Biochemist: The target is 2-amino-4-hydroxy-6-hydroxymethyldihydropteridine diphosphokinase from Streptococcus.

Target sequence: MTKVYLSLGSNIGDKKAYLLAALERLEQLAQTSVTSVSSFYETAAWGKTDQDDFLNSCCELETDLTPQELLLACQNIEKELKRVRHEHWGPRTIDIDILLYGNETIATENLSVPHPYMTERAFVLVPLEEIAPQLQLNGQSISSYLAHLNVQEVRKLLV

Starting binder sequence: MSLEEAVEEAERLLEEFVKEGRLKKESSYRIQKRELREVRKAKNEEIRAEIKAKLEELIEEMKKYLKEGKDAPAMEFIVILQELRRKGKEIPR

Predicted complex (target, then binder):
């Protein structure tokens, strides 16, 4: 089995319910187990006129699915949860991004791993550090990347 | 009820979900058992009290699902338990 890290985000409707539903579907995937889940984090609004609030989480999987099989599975979950809202072209209910797939580097037309923007996103790195505090990205700690980001906009949702 | 007693009650309810076929994936069962074992290890009395209070809320939710004959919302339970385990490792002021 390969250790995989995902980022999950929701910005519309009952965001916590959508994150939990996505995690439940990930756990039910063949040859796959969700082994750790971060707290849920919300992004503080920047002025109330032009930004959507987000709820984000990271999870760790162990899987025998290939990277492309996992990508397809994640895409199918995204589509399925959009359909549960009974909207064909509504805003995205949930985004699932593959951050890391073991120690692999993948660069295909539809999949880039390590995720190319993860080190620039506090809403990814904050929950990722919670579940993987010893993880190194390009030979550097997550905390070293966070030192250069605005982490105050990312707040843990209280239990 | 002590934190240890709350953990034991949650463990009993988890076993009941398995026994009734309402928690089917072995990995989900093992993760919850592991998390409950870790939650029990909290040492700071204020943190233990906070964990106990939240664990009692989880216990009432588990009882509700069992009474209604519903499948366990395993990821919701796991998310809560993992948050409690991480809280139990916080350094008190």
């Amino acid at each position: 089995m390969t250790k995989v890290y995902l980022s999950l985000g929701s910005n519309i409707g009952d965001k916590k319910a959508y994150l939990l539903a996505a995690l439940e579907r990930l756990e039910q995937l063949a040859q796959t187990s969700v082994t750790s889940v971060s707290s849920f984090y919300e992004t503080a609004a920047w002025g109330k006129t032009d930004q959507d609030d987000f709820l984000n989480s990271c999870c760790e999987l162990e899987t025998d699915l290939t990277p492309q099989e996992l990508l397809l599975a994640c895409q199918n979950i995204e589509k399925e949860l959009k359909r549960v809202r009974h909207e064909h072209w509504g805003p995205r209910t949930i985004d699932i991004d593959i951050l890391l797939y073991g120690n692999e580097t993948i660069a295909t037309e539809n999949l880039s791993v390590p995720h190319p923007y993860m080190t620039e996103r506090a809403f990814v790195l904050v929950p990722l550090e919670e579940i993987a505090p010893q993880l190194q990205l390009n030979g550097q700690s997550i905390s070293s990347y966070l030192a250069h980001l605005n982490v105050q906009e990312v707040r843990k949702l209280l239990v | 009820m002590s934190l240890e007693e709350a953990v034991e009650e949650a463990e009993r309810l988890l076993e009941e979900f398995v026994k009734e076929g309402r928690l089917k994936k072995e990995s989900s069962y093992r993760i919850q058992k592991r998390e409950l074992r870790e939650v029990r290890k909290a040492k700071n009395e204020e943190i233990r009290a906070e964990i106990k209070a939240k664990l009692e809320e989880l216990i009432e939710e588990m009882k509700k699902y069992l009474k209604e004959g519903k499948d366990a919302p395993a990821m919701e339970f796991i998310v809560i338990l993992q948050e409690l385990r991480r809280k139990g490792k916080e350094i008190p002021r």

Structural biologist: Every structure and binding outcome here is a computed prediction, not an assay result.

Biochemist: The first trial is L58I in the binder's helix 3, where the leucine makes no steady target contact. Where does it land relative to the starting design?

Structural biologist: Above it in predicted binding, so it becomes the parent sequence, the best so far, on which we build. I58 makes no steady contact either. The contacts don't explain the gain, though isoleucine may change packing within the binder.

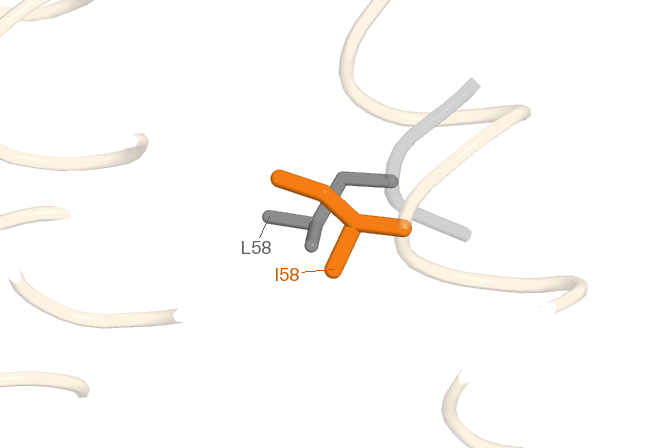
L58I, with no target residue near enough to draw; close-ups show old side chains in gray, new ones in orange and target residues in blue. Each close-up shows one of several predicted models, with close polar atoms joined by dashes; the description keeps to bonds found in a majority of the models.

Biochemist: In the same helix, K54 rests against the target's last residue, V159. Does the binder bind better with K54R?

Structural biologist: No, about the same in the prediction, so lysine stays. Arginine also rests against V159, and one long, positive side chain apparently serves as well as the other.

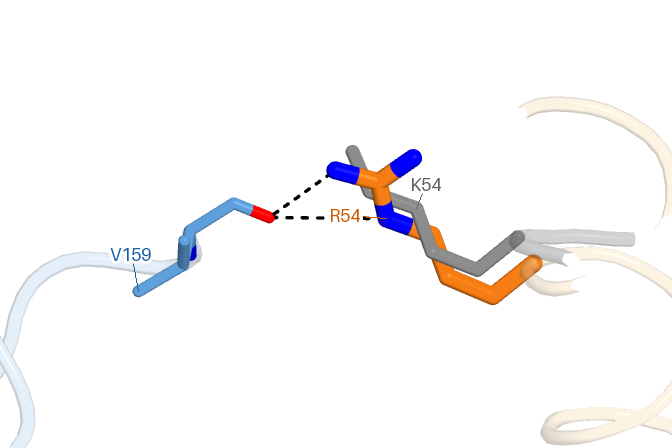
K54R beside the target's V159.

Biochemist: Next come I31V and M75I together. I31, in helix 2, grazes the target's V34 and T35. M75, in helix 4, lies against the target's L23, E24, E27 and V34, with a backbone hydrogen bond to E24. Is this variant worth pursuing?

Structural biologist: No, it is predicted to bind worse. I75 keeps methionine's partners and V31 packs against T35, while the binder's R34 and R86 gain hydrogen bonds to the target's T35 backbone and S39, respectively. However, the binder's S27 and S28 lose hydrogen bonds to E27, and its E76 leaves the target's L20. Those losses may outweigh the gains, but neither substitution can be singled out.

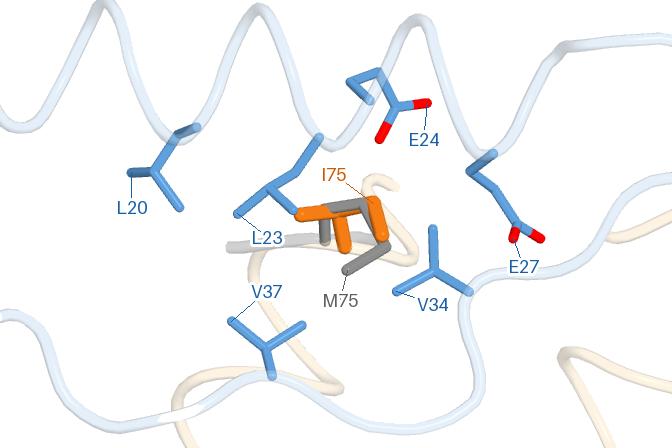
M75I among the target's L20, L23, E24, E27, V34 and V37.

Biochemist: Now K25H with A74V. The loop residue K25 hydrogen-bonds to the target's backbone at E27, L29 and T32 and leans on E27. A74, in helix 4, only brushes the target's E24. What is the consequence for predicted binding?

Structural biologist: None, and the parent sequence stands. H25 gives up those backbone bonds but hydrogen-bonds to E27 and touches the target's Q28. V74 still only brushes E24, and the binder's S27 loses its bond to E27. The gains and losses may roughly cancel.

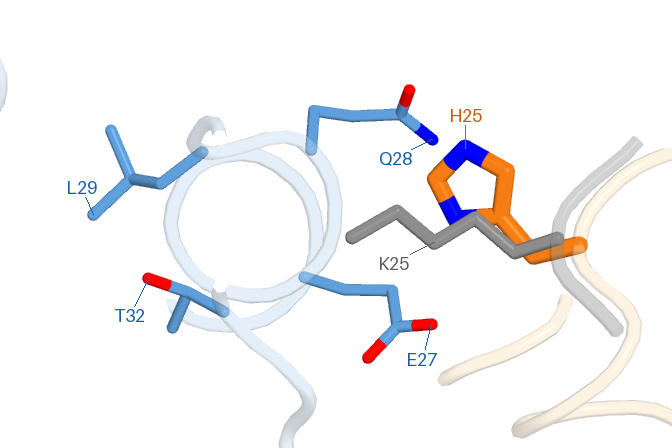
K25H near the target's E27, Q28, L29 and T32.

Biochemist: M75F is paired with Q82E. M75 covers the target's patch around L23 and V34, while Q82, also in helix 4, hydrogen-bonds to the backbone of the target's T35 and V37. How would you characterise the outcome?

Structural biologist: Severely impaired binding is predicted, with no reliable placement of the binder. A rigid ring may not fit where flexible methionine does, and glutamate cannot donate hydrogen bonds to backbone carbonyls as glutamine can. Either could be responsible.

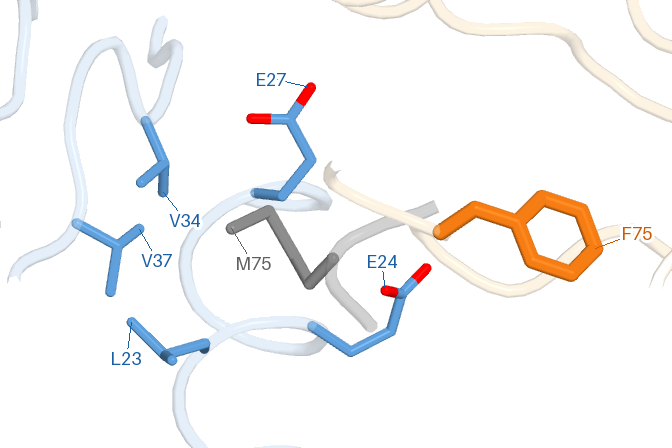
M75F laid onto the earlier design's pose, with the target's L23, E24, E27, V34 and V37.

Biochemist: I47, in helix 3, has no lasting contact with the target. Is I47V an upgrade over the parent sequence?

Structural biologist: Yes, a predicted upgrade, and it is carried forward. Valine is one methyl group smaller and makes no lasting contact either, so the interface offers no explanation.

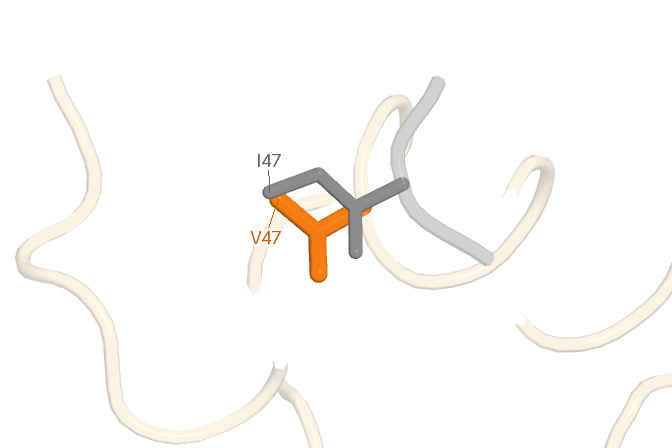
I47V, with no target residue close enough to be drawn.

Biochemist: Take A74R with R86S. Here A74's backbone hydrogen-bonds to the target's E24. R86, in helix 4, bonds to the target's V37 backbone and lies against E130, forming a salt bridge. Where does this variant land?

Structural biologist: Far below the parent sequence in predicted binding, and its position on the target is uncertain. Serine has neither arginine's reach nor its charge, while a bulky R74 might crowd the interface. This pair cannot separate those effects.

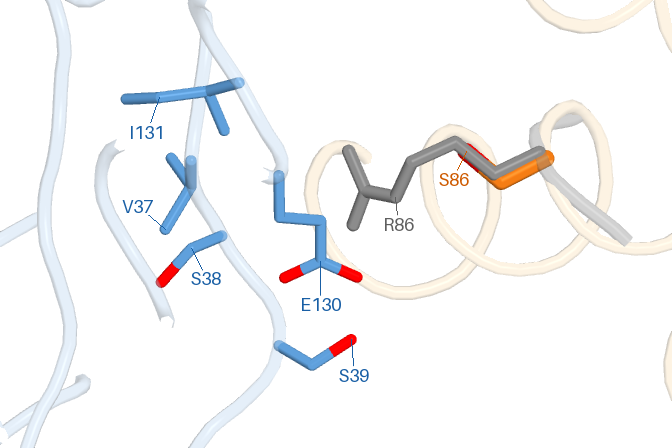
R86S laid onto the earlier design's pose, with the target's V37, S38, S39, E130 and I131.

Biochemist: Q82 hydrogen-bonds to the target's strand backbone at T35 and V37. Does the binder bind better with Q82G alone?

Structural biologist: No, the prediction is far worse. G82 has no steady contact with the target. Losing the amide probably removes an anchor on that strand, and glycine may also loosen the helix.

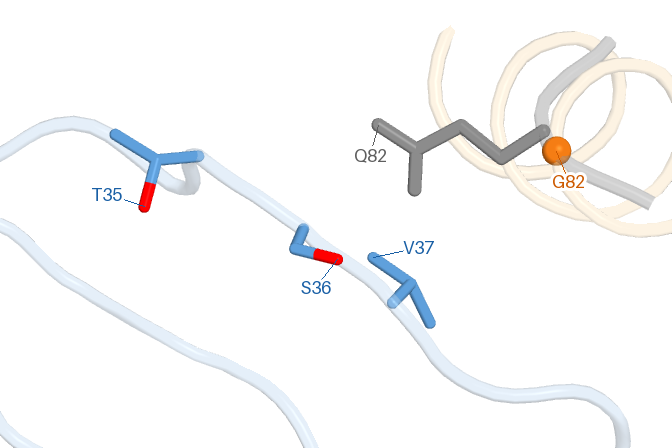
Q82G opposite the target's T35, S36 and V37.

Biochemist: And R86I alone, replacing the arginine that links the target's V37 backbone and E130? Is it worth pursuing?

Structural biologist: No, it is expected to bind far worse. I86 touches the target's K156 instead. The binder's V79 loses contact with V37, Q82 loses its bond to T35, and S27 swaps the target's E27 for the V34 backbone. A hydrophobic side chain cannot replace arginine's polar links, which seem to hold neighbouring contacts in place too.

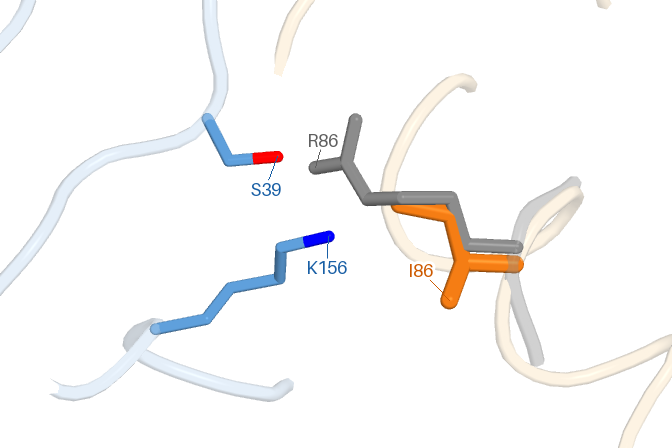
R86I with the target's S39 and K156, the old binder laid onto the new pose.

Biochemist: Back in helix 2, I31 only skims the target's V34 and T35. What does I31L do for predicted binding?

Structural biologist: Improvement, and it joins the parent sequence. L31 packs against T35, perhaps because leucine branches farther from the backbone and fits that surface better. Valine also touched T35 in an unfavorable pair, so the contact alone guarantees nothing.

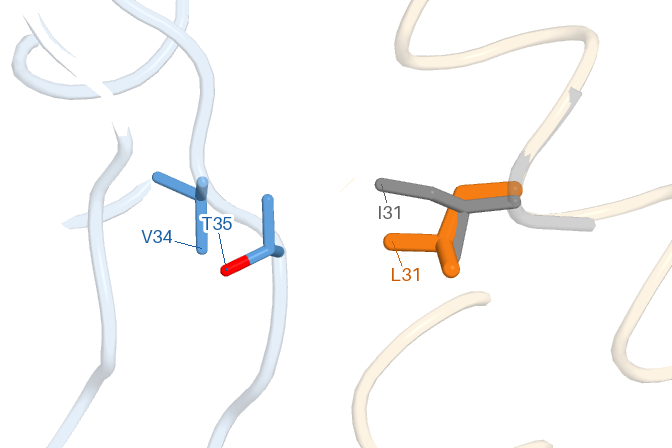
I31L beside the target's V34 and T35.

Biochemist: P73, in the loop before helix 4, makes only glancing contact with the target's E24. How would you characterise P73M?

Structural biologist: Greatly impaired binding, by prediction. Methionine makes the same glancing contact, so the contacts don't account for it. Proline's rigidity may help set up the start of helix 4.

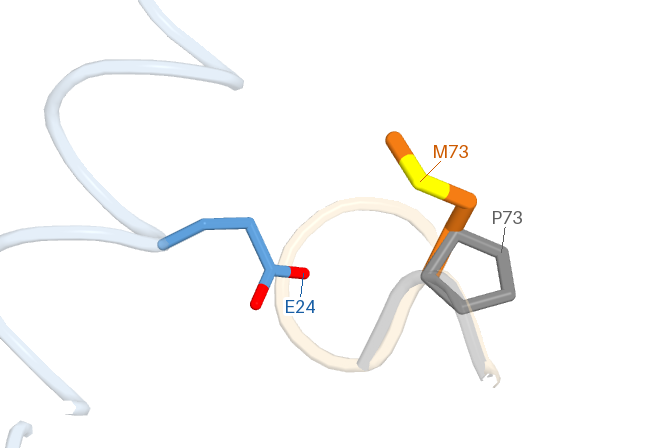
P73M near the target's E24.

Biochemist: E76A and E83Q both fall in helix 4. E76 rests on the target's L20, while E83 hydrogen-bonds to the target's S39 and touches V159. Is the pair an upgrade?

Structural biologist: Yes, it is a predicted upgrade, and both are kept. A76 still rests on L20. Q83 keeps its contacts and adds hydrogen bonds to the target's backbone at L157 and V159, while the binder's R86 gains one to the target's S36. Alanine plausibly suits a hydrophobic neighbour, and glutamine supplies a donor that glutamate lacks, but the credit belongs to the pair.

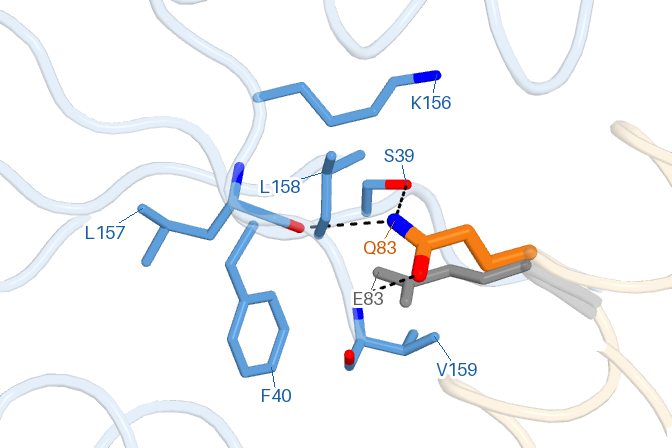
E83Q with the target's S39, F40 and K156 through V159.

Biochemist: Now L31A with R86V. L31 sits against the target's T35, and R86 engages the target's S36, V37 and E130. Where does that land?

Structural biologist: Far below the parent sequence in the prediction, with no trustworthy binding arrangement. Alanine may be too short to reach T35, and valine can form no salt bridge. That fits the R86I result, although both substitutions could contribute.

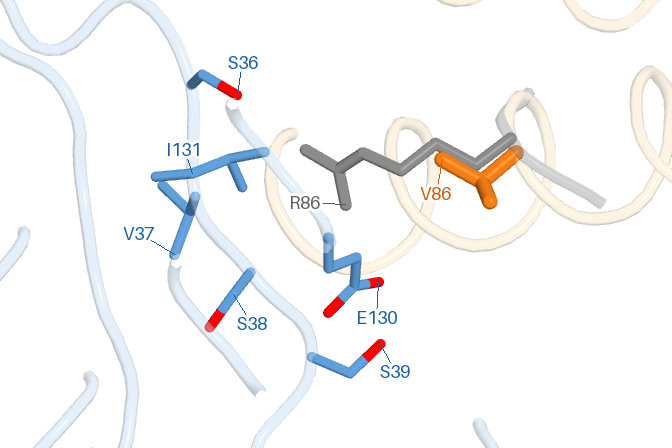
R86V laid onto the earlier design's pose, with the target's S36 through S39, E130 and I131.

Biochemist: Consider K54R with R86E. K54 now both touches the target's V159 and bonds to its backbone, and R86 has its links to S36, V37 and E130. Does the binder bind better?

Structural biologist: No, it is predicted to be far worse. R54 loses steady contact, and E86 pairs with the target's K156 while the binder's R85 takes over E130. V79 moves from the target's V37 to L20, and bonds from S28 to E27 and from Q82 to T35 disappear. K54R was neutral in an earlier parent sequence, so I suspect the charge reversal near E130. New salt bridges need not make a better interface.

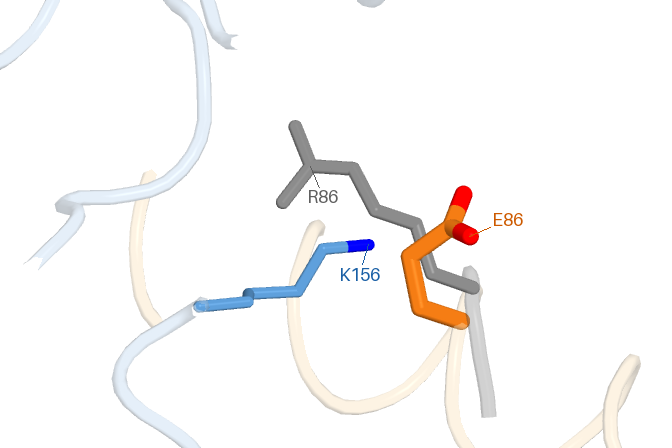
R86E with the target's K156, the old binder laid onto the new pose.

Biochemist: Q83 hydrogen-bonds to the target's S39 and the backbone of L157 and V159, and also lies against V159. Is Q83V worth pursuing?

Structural biologist: No, its predicted binding is far worse. Valine keeps the V159 packing but none of the hydrogen bonds. The binder shifts, its S27 gains a bond to the target's S33, and R86 loses the E130 salt bridge. Packing alone seems insufficient here.

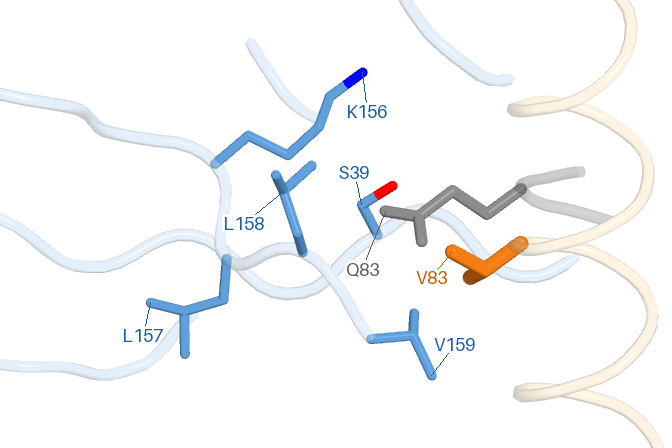
Q83V with the target's S39 and K156 through V159.

Biochemist: Which design is best overall?

Structural biologist: The one carrying I31L, I47V, L58I, E76A and E83Q. It is predicted to bind far better than the start, with a confidently modelled interface.

Final binder sequence: MSLEEAVEEAERLLEEFVKEGRLKKESSYRLQKRELREVRKAKNEEVRAEIKAKLEEIIEEMKKYLKEGKDAPAMAFIVILQQLRRKGKEIPR

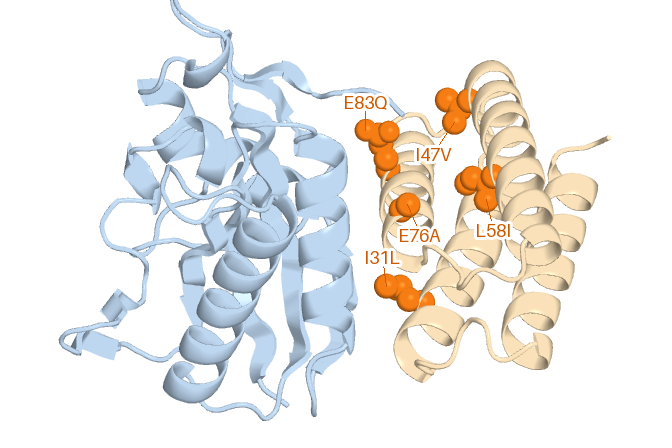
The whole final complex, with the target pale blue, the binder pale orange and side chains that differ from the start as orange spheres.

Biochemist: So what does this target want from a binder?

Structural biologist: The predictions favor a helix 4 that combines hydrophobic packing with hydrogen-bond donors. The binder's M75, A76, V79 and I80 cover the target's L23 and V34, L20, V37 and F40, and V159, respectively. Glutamine at 82 reaches the strand backbone, glutamine at 83 holds S39 and the target's tail, and arginine at 86 links S36, V37 and E130.

Around that helix, they favor leucine at 31 against T35, a long positive side chain at 54 beside V159, and polar residues at 25, 27 and 28 facing the target's E27. V47 and I58 help without steady target contact. They disfavor stripping the polar side chains from 82 or 83, replacing P73 with methionine, and giving up R86, since every variant lacking it is predicted to bind far worse.